Shaping a minibinder against a helical face of pyrophosphatase PpaX

The site on pyrophosphatase PpaX from Nitrososphaerota poses a problem of mixed chemistry. Aromatic and aliphatic side chains, displayed mostly on helices, lie next to arginines, serines and acidic loop residues. A binder has to cover the greasy surface without crowding it, and to meet the polar groups without stripping them of water for nothing in return. Here a 69-residue minibinder is mutated against that surface, and each trial is compared with the parent sequence, meaning the best design so far. All the complexes are computer models, and every outcome is predicted from them rather than measured.

Target sequence: MPRLGVIFDLDGTLIKFPEPWIREARREFLNWLVNTFPVDIEAIDELSIPQIIEKVADGDRSMYRLLRGVANSMYVKREMEAAENAAVREGVVELLEELRRMGVSMSIATNNCRDAAILSLDTAGIREYFDCVVSRSDVEEMKPSPEMLLKAAYATNTPLSMGMHVGDSVVDVLAARSIGMMAISVTGGVHSLEKLLPSRPHFIIERPIQLLEILR

Starting binder sequence: MEDKLEKIFEKVREKYKRWRQRGEELLESSEEFSEEQLEEAMYIIKKLSFFKAALSKKNIIALLDDDDD

Folding the sequences together gives this model.
Amino acid sequence: MPRLGVIFDLDGTLIKFPEPWIREARREFLNWLVNTFPVDIEAIDELSIPQIIEKVADGDRSMYRLLRGVANSMYVKREMEAAENAAVREGVVELLEELRRMGVSMSIATNNCRDAAILSLDTAGIREYFDCVVSRSDVEEMKPSPEMLLKAAYATNTPLSMGMHVGDSVVDVLAARSIGMMAISVTGGVHSLEKLLPSRPHFIIERPIQLLEILR
Amino acid sequence: MEDKLEKIFEKVREKYKRWRQRGEELLESSEEFSEEQLEEAMYIIKKLSFFKAALSKKNIIALLDDDDD
Repeated sequence: MPRLGVIFDLDGTLIKFPEPWIREARREFLNWLVNTFPVDIEAIDELSIPQIIEKVADGDRSMYRLLRGVANSMYVKREMEAAENAAVREGVVELLEELRRMGVSMSIATNNCRDAAILSLDTAGIREYFDCVVSRSDVEEMKPSPEMLLKAAYATNTPLSMGMHVGDSVVDVLAARSIGMMAISVTGGVHSLEKLLPSRPHFIIERPIQLLEILR
Repeated sequence: MEDKLEKIFEKVREKYKRWRQRGEELLESSEEFSEEQLEEAMYIIKKLSFFKAALSKKNIIALLDDDDD
């Protein structure tokens, strides 16, 4: 009999979202950028990091790649710091223990870097529950690309019809739905209910432990 | 007069090319930089930005004084 497989996002889903560290990484990169280039912070403050880098590089491929490398390095630094302070969300350990008892395969698909994802799992004391961890370092494209989900499902021998992705962000829902995988959203992470609803998750729960109400 | 200005631009183009080459060499290893590689990348970017501004004819004399020392 094929087994159910749950592919979890990490930050904001199983562990508390590390918003202060991510905000600091963005602040550090933008401060460095405006001190290096004649760019107005107000013109770029609403843009994503990739959009900002493309704007500053202005068609120069080498500059784009160098800027991306710098941004990534500043984010990795803060991601590692956040990982040292990782803490599970309420009810997560009980959830993972019950899923293990039920024989459900469990894996991670995270846009965090590999080293920080592993450290977060170790710090939070939940690493041994997961058969597979797929990080941004393990893929060519991050979520909302389904690449991470496909890799995790393959590694755990989970048919897509038996898999589900549990996450707190719109990109989690988009990744899962793009391959017909069940998308379960958890509030209390990075995105509010209002932001999640238009992406059309199959279920929305408020606390991770409520996943058991769906599976039982 | 024009000959002197063209020699200045030739030197700036040569320096820009050398820094671009250093950037390419750094990128050959990885876009995930070590602490040393991050510092080198930030320095290369500063130099590329500096000489790119000089090639757009902004502050060319001041840039040459700062760089030749």

The binder begins with two helices and their connecting loop against the target. From the first helix, Tyr16 and Glu24 hydrogen bond to the target's Asp60 and Ser62 respectively, and Leu27 rests on its Arg65 and Leu66. The loop supplies Glu31 and Phe33. The second helix lays Leu38, Met42, Ile45 and Leu48 along the target's nonpolar surface and adds a hydrogen bond from Ser49.

The first trial, p.Phe33Val, is expected to hurt binding badly. In the parent, this loop phenylalanine lies against the target's Gly69, whereas the valine variant cannot be placed on the target with confidence. A glycine leaves an open patch on a helix that a broad ring can cover, and a short, branched valine probably cannot reach across it.

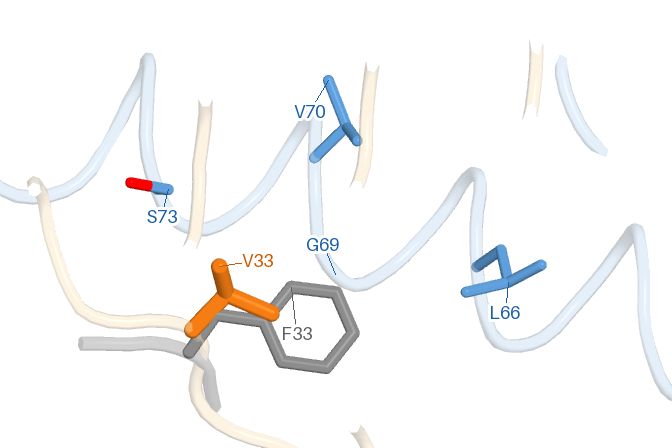
The site of p.Phe33Val beside target Leu66, Gly69, Val70 and Ser73, with the old side chain gray, the new one orange and target residues blue. Only one of the repeated predictions is pictured each time, with dashes for its possible hydrogen bonds; the text follows the consensus of the predictions, so the two can differ.

Trial 2, p.Glu24Arg, leaves predicted binding about where it was. The glutamate's hydrogen bond to target Ser62 gives way to a glancing contact from the arginine. Since even a charge reversal is tolerated, that bond appears to contribute little. The parent sequence is kept.

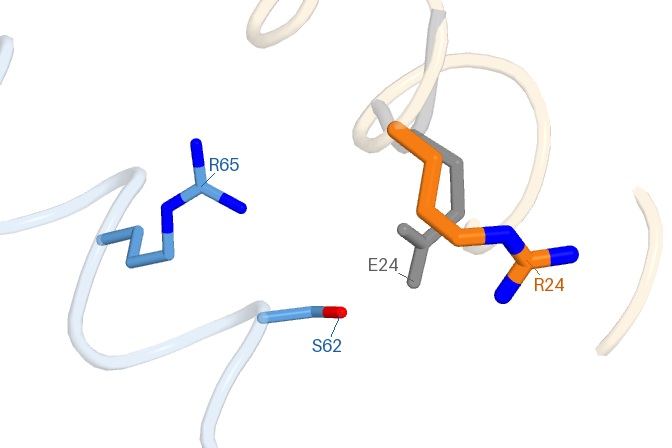
Binder position 24 in p.Glu24Arg, with target Ser62 and Arg65.

With p.Leu38Phe, trial 3 gives a better predicted binder. Leucine at this position in the second helix sits against target Val70 and Ser73, and phenylalanine keeps those contacts while extending to Met74. Methionine's flexible, polarizable side chain is a good partner for an aromatic ring, so the wider coverage plausibly explains the gain. Phe38 becomes part of the parent sequence.

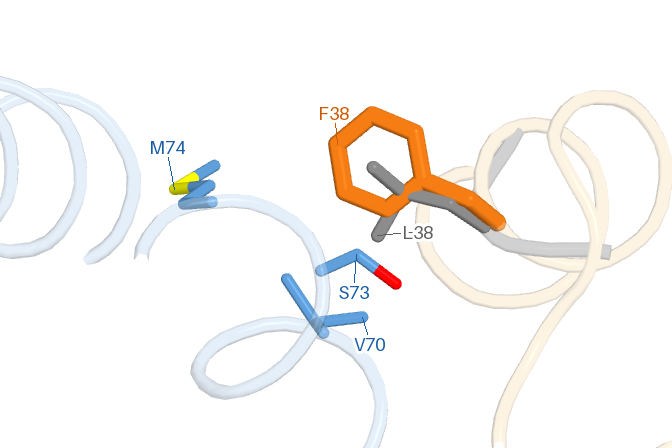
The p.Leu38Phe substitution next to target Val70, Ser73 and Met74.

Trial 4 combines p.Glu32Tyr/p.Ala41Leu/p.Met42Glu and is a much poorer predicted binder, with no reliable docking arrangement. In the parent, binder Glu32 only grazes target Asn72 and Ser137, and Ala41 grazes Leu66 and Val70, but Met42 sits among the target's hydrophobic side chains, including Trp32 and Val70. Burying a carboxylate there should be costly, and leucine may be too large for position 41. The three mutations come together, so the blame cannot be assigned.

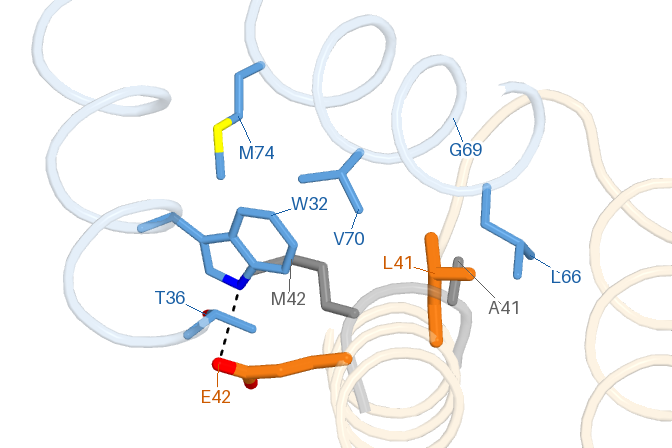
The p.Met42Glu and p.Ala41Leu substitutions, with target Trp32, Thr36, Leu66, Gly69, Val70 and Met74.

In trial 5, p.Glu24Ser is expected neither to help nor to hurt. In the model of the current parent, Glu24 merely brushes target Ser62, and serine does the same. Acidic, basic and small neutral side chains have now fared alike here, as one might expect of a position largely exposed to water. Glu24 stays.

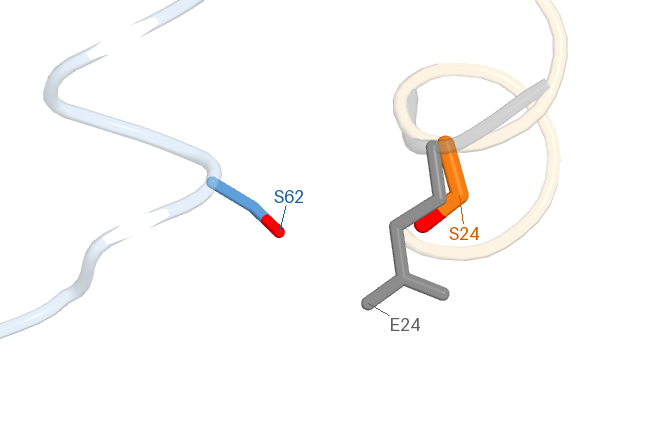
Binder position 24 in p.Glu24Ser, with target Ser62.

The loop mutation p.Glu31Asn, in trial 6, makes no real difference to predicted binding. Glu31 forms salt bridges with target Arg65 and Arg68 in the starting model, but in this parent it only skims Ser137 and Val139. The asparagine makes a faint contact with Arg65. The glutamate seems to have no settled partner, and the mutation is not carried forward.

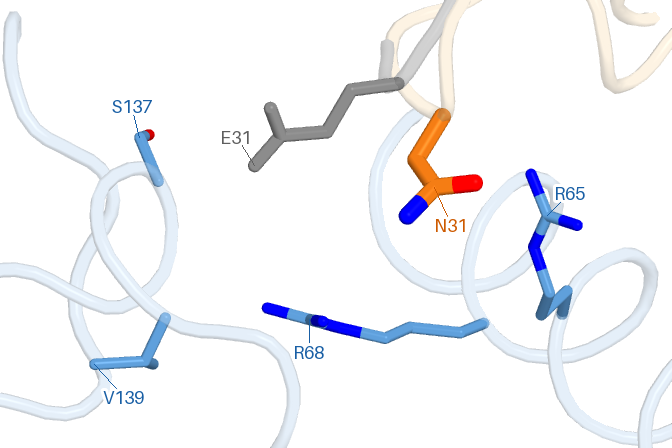
The p.Glu31Asn substitution near target Arg65, Arg68, Ser137 and Val139.

Trial 7 tests p.Ile45Asn, which is expected to hurt severely. Ile45 occupies the middle of the hydrophobic patch, surrounded by target Trp32, Phe37, Met63, Leu66 and Leu67, and with asparagine the model no longer settles on a credible complex. The likely reason is that an amide gives up its water here and finds no side chain to hydrogen bond with, while also filling less of the space.

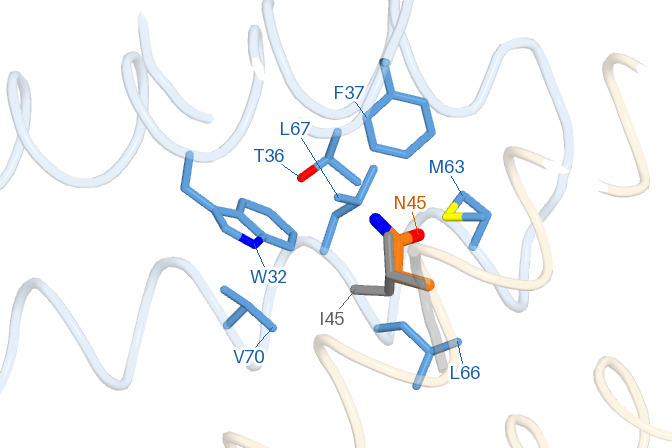
The p.Ile45Asn variant laid onto the parent's pose, with target Trp32, Thr36, Phe37, Met63, Leu66, Leu67 and Val70.

Predicted binding holds steady in trial 8, with p.Glu32Ser. The binder's glutamate lightly touches target Asn72 and Ser137, and the serine retains only the light touch on Asn72. Neither the length nor the charge of this loop side chain seems to matter much, and the parent sequence stands.

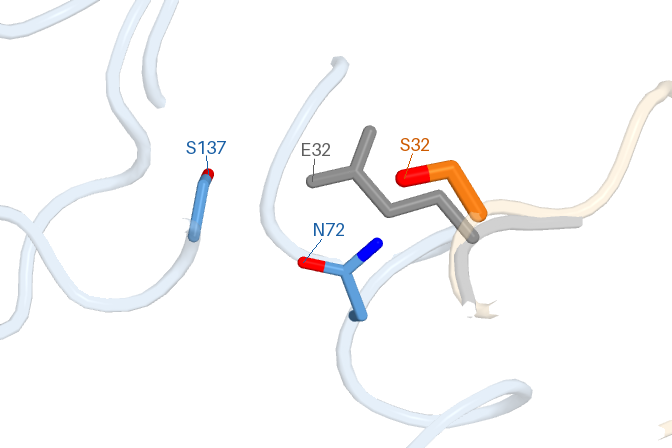
Binder position 32 in p.Glu32Ser, with target Asn72 and Ser137.

Trial 9, p.Ala53Gln, is expected to help. Alanine, farther along the second helix, makes no consistent contact with the target, while glutamine reaches Pro38 in a target loop. Its methylene groups can lie against the proline ring with the amide still wet, which probably extends the interface at little cost. Gln53 joins Phe38 in the parent sequence.

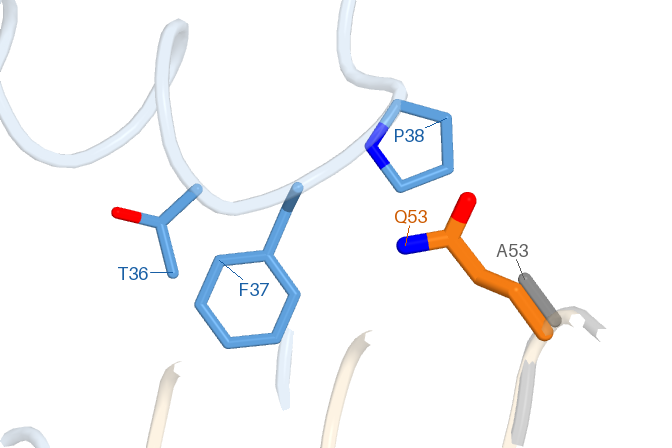
The p.Ala53Gln substitution beside target Thr36, Phe37 and Pro38.

For p.Glu31Gln, trial 10, the prediction is essentially unchanged. In the new parent, Glu31 again lies along target Arg65 and pairs with both Arg65 and Arg68, whereas glutamine holds no lasting contact. Losing these salt bridges without penalty suggests that exposed ion pairs here do little more than repay the cost of displacing water. Glu31 is retained.

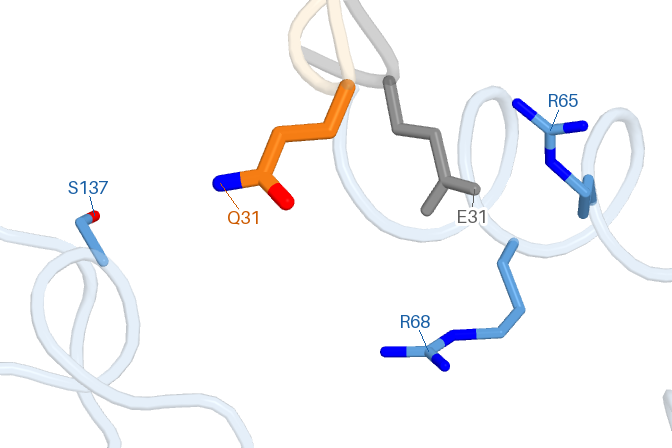
Binder position 31 in p.Glu31Gln, with target Arg65, Arg68 and Ser137.

Trial 11 brings p.Arg20Met/p.Leu27Phe/p.Leu48Ile, and the result is a far poorer predicted binder whose position on the target is uncertain. In the parent, Arg20 forms a salt bridge with target Asp60, Leu27 nestles against Arg65 and Leu66, and Leu48 meets Met63. Methionine cannot make the ion pair, phenylalanine may crowd the target helix, and isoleucine moves the side chain's branch closer to the backbone. Any of these could be responsible.

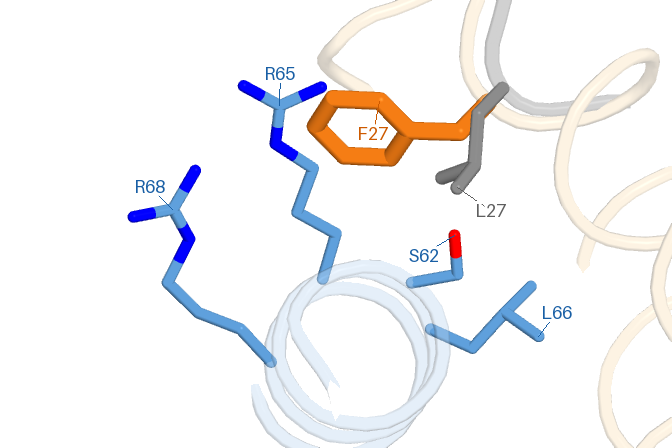
The p.Leu27Phe substitution, with target Ser62, Arg65, Leu66 and Arg68.

In trial 12, p.Ala41Phe is expected to hurt a great deal. Ala41 makes only marginal contact with target Val70, and the phenylalanine variant yields no trustworthy complex. Sparse contact need not mean spare room, and the alanine probably faces the target helix too closely for a ring to fit. This is consistent with trial 4, although leucine was never tested alone.

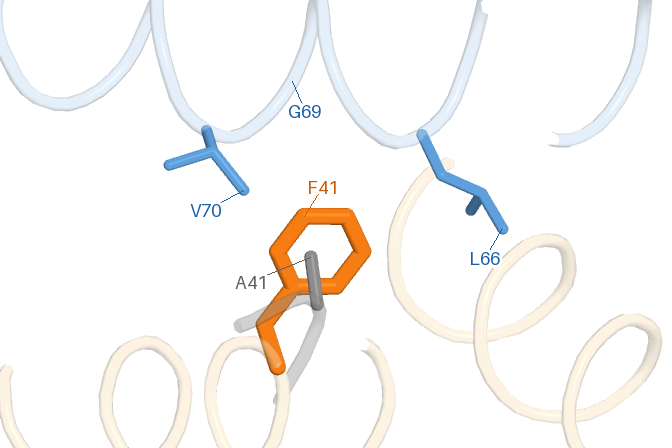
The p.Ala41Phe substitution beside target Leu66, Gly69 and Val70.

Trial 13, p.Phe38His, produces a predicted binder on a par with the parent. Histidine covers target Val70, Ser73 and Met74 just as phenylalanine does and adds a hydrogen bond to Ser73, while binder Met42 picks up a contact with Met74. The new bond may offset the cost of partly burying a more polar ring. Both rings reach Met74, which leucine did not, so a flat aromatic shape looks like the useful feature. Phe38 remains.

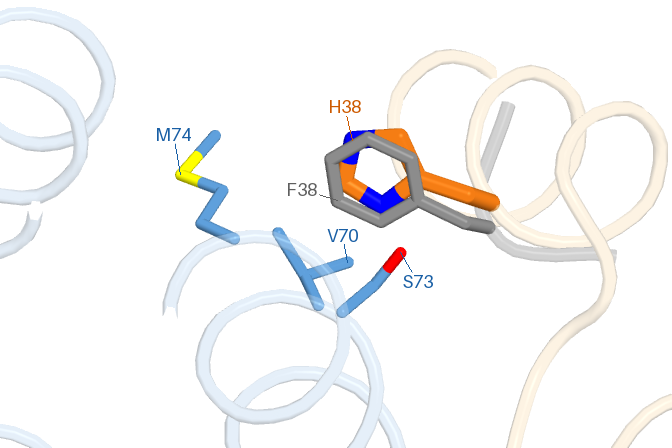
Binder position 38 in p.Phe38His, with target Val70, Ser73 and Met74.

The combination p.Leu27Ile/p.Glu32Ile/p.Ser49Gln, trial 14, is expected to hurt substantially. Ile27 keeps the leucine's contacts with target Arg65 and Leu66, and Ile32 grazes Asn72 but no longer Ser137. The clearest change is at binder position 49, where serine hydrogen bonds to the backbone of target Thr36 and rests against Thr36 and Phe37. Glutamine keeps only the Phe37 contact, and Gln53 also loses its hold on target Pro38. A longer side chain may push this end of the helix away, though no variant isolates that effect.

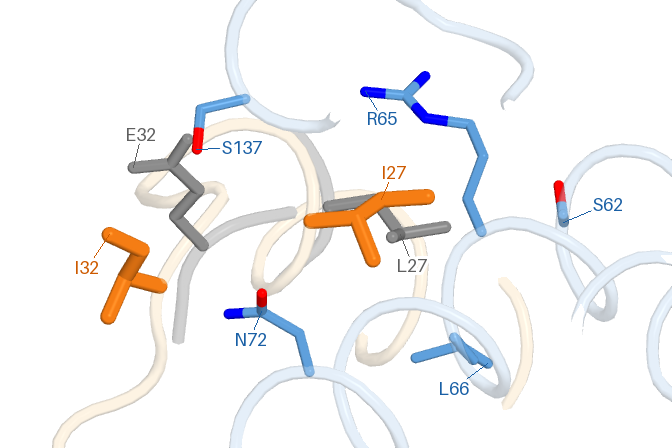
The p.Leu27Ile and p.Glu32Ile substitutions, with target Ser62, Arg65, Leu66, Asn72 and Ser137.

Trial 15 introduces p.Ser30Gly/p.Glu31Met/p.Ile45Leu and yields a better predicted binder. Position 30 has no regular target contact before or after, though glycine may let the loop turn more easily. Met31 exchanges the salt bridges for packing against target Arg65 and Arg68, presumably along their aliphatic stems, an option less available to the asparagine and glutamine tried earlier. Leu45 stays against target Trp32, Phe37, Leu66 and Leu67 but gives up Met63, and it suits a helix somewhat better than isoleucine does. The gain belongs to the three mutations jointly, and all are kept.

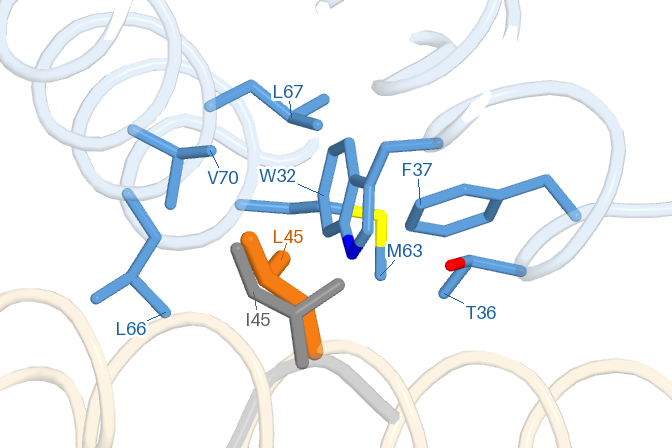
The p.Ile45Leu substitution among target Trp32, Thr36, Phe37, Met63, Leu66, Leu67 and Val70.

The best design overall therefore carries p.Ser30Gly/p.Glu31Met/p.Leu38Phe/p.Ile45Leu/p.Ala53Gln. It is a far better predicted binder than the starting design, and its interface is modeled with confidence.

Final binder sequence: MEDKLEKIFEKVREKYKRWRQRGEELLESGMEFSEEQFEEAMYILKKLSFFKQALSKKNIIALLDDDDD

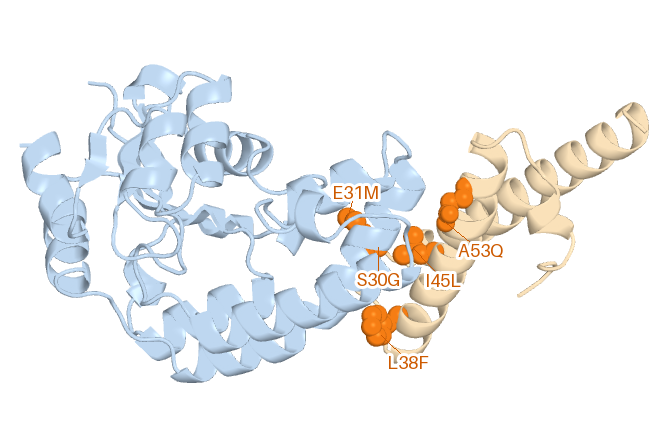
The whole final complex, with the target pale blue, the binder pale orange and the side chains that differ from the start as orange spheres.

For this target, the predictions favor a hydrophobic stripe along the binder's second helix. It has an aromatic ring at position 38 over target Val70, Ser73 and Met74, an aliphatic leucine or isoleucine at 45 against target Trp32, Phe37, Leu66 and Leu67, and a small residue at 41. They also favor the loop's Phe33 over target Gly69, and a side chain at 53 long enough to reach target Pro38, as glutamine is. Binder Arg20, Leu27, Met42, Leu48 and Ser49 all make contacts that seem worth preserving, although each was changed only alongside others, and the support for Gly30 and Met31 is similarly shared. Binder positions 24, 31 and 32 accept the polar replacements tried singly, and their hydrogen bonds and salt bridges appear to add little. What the predictions argue against most clearly is a polar side chain at 45, a bulky one at 41, and the loss of the ring at 33.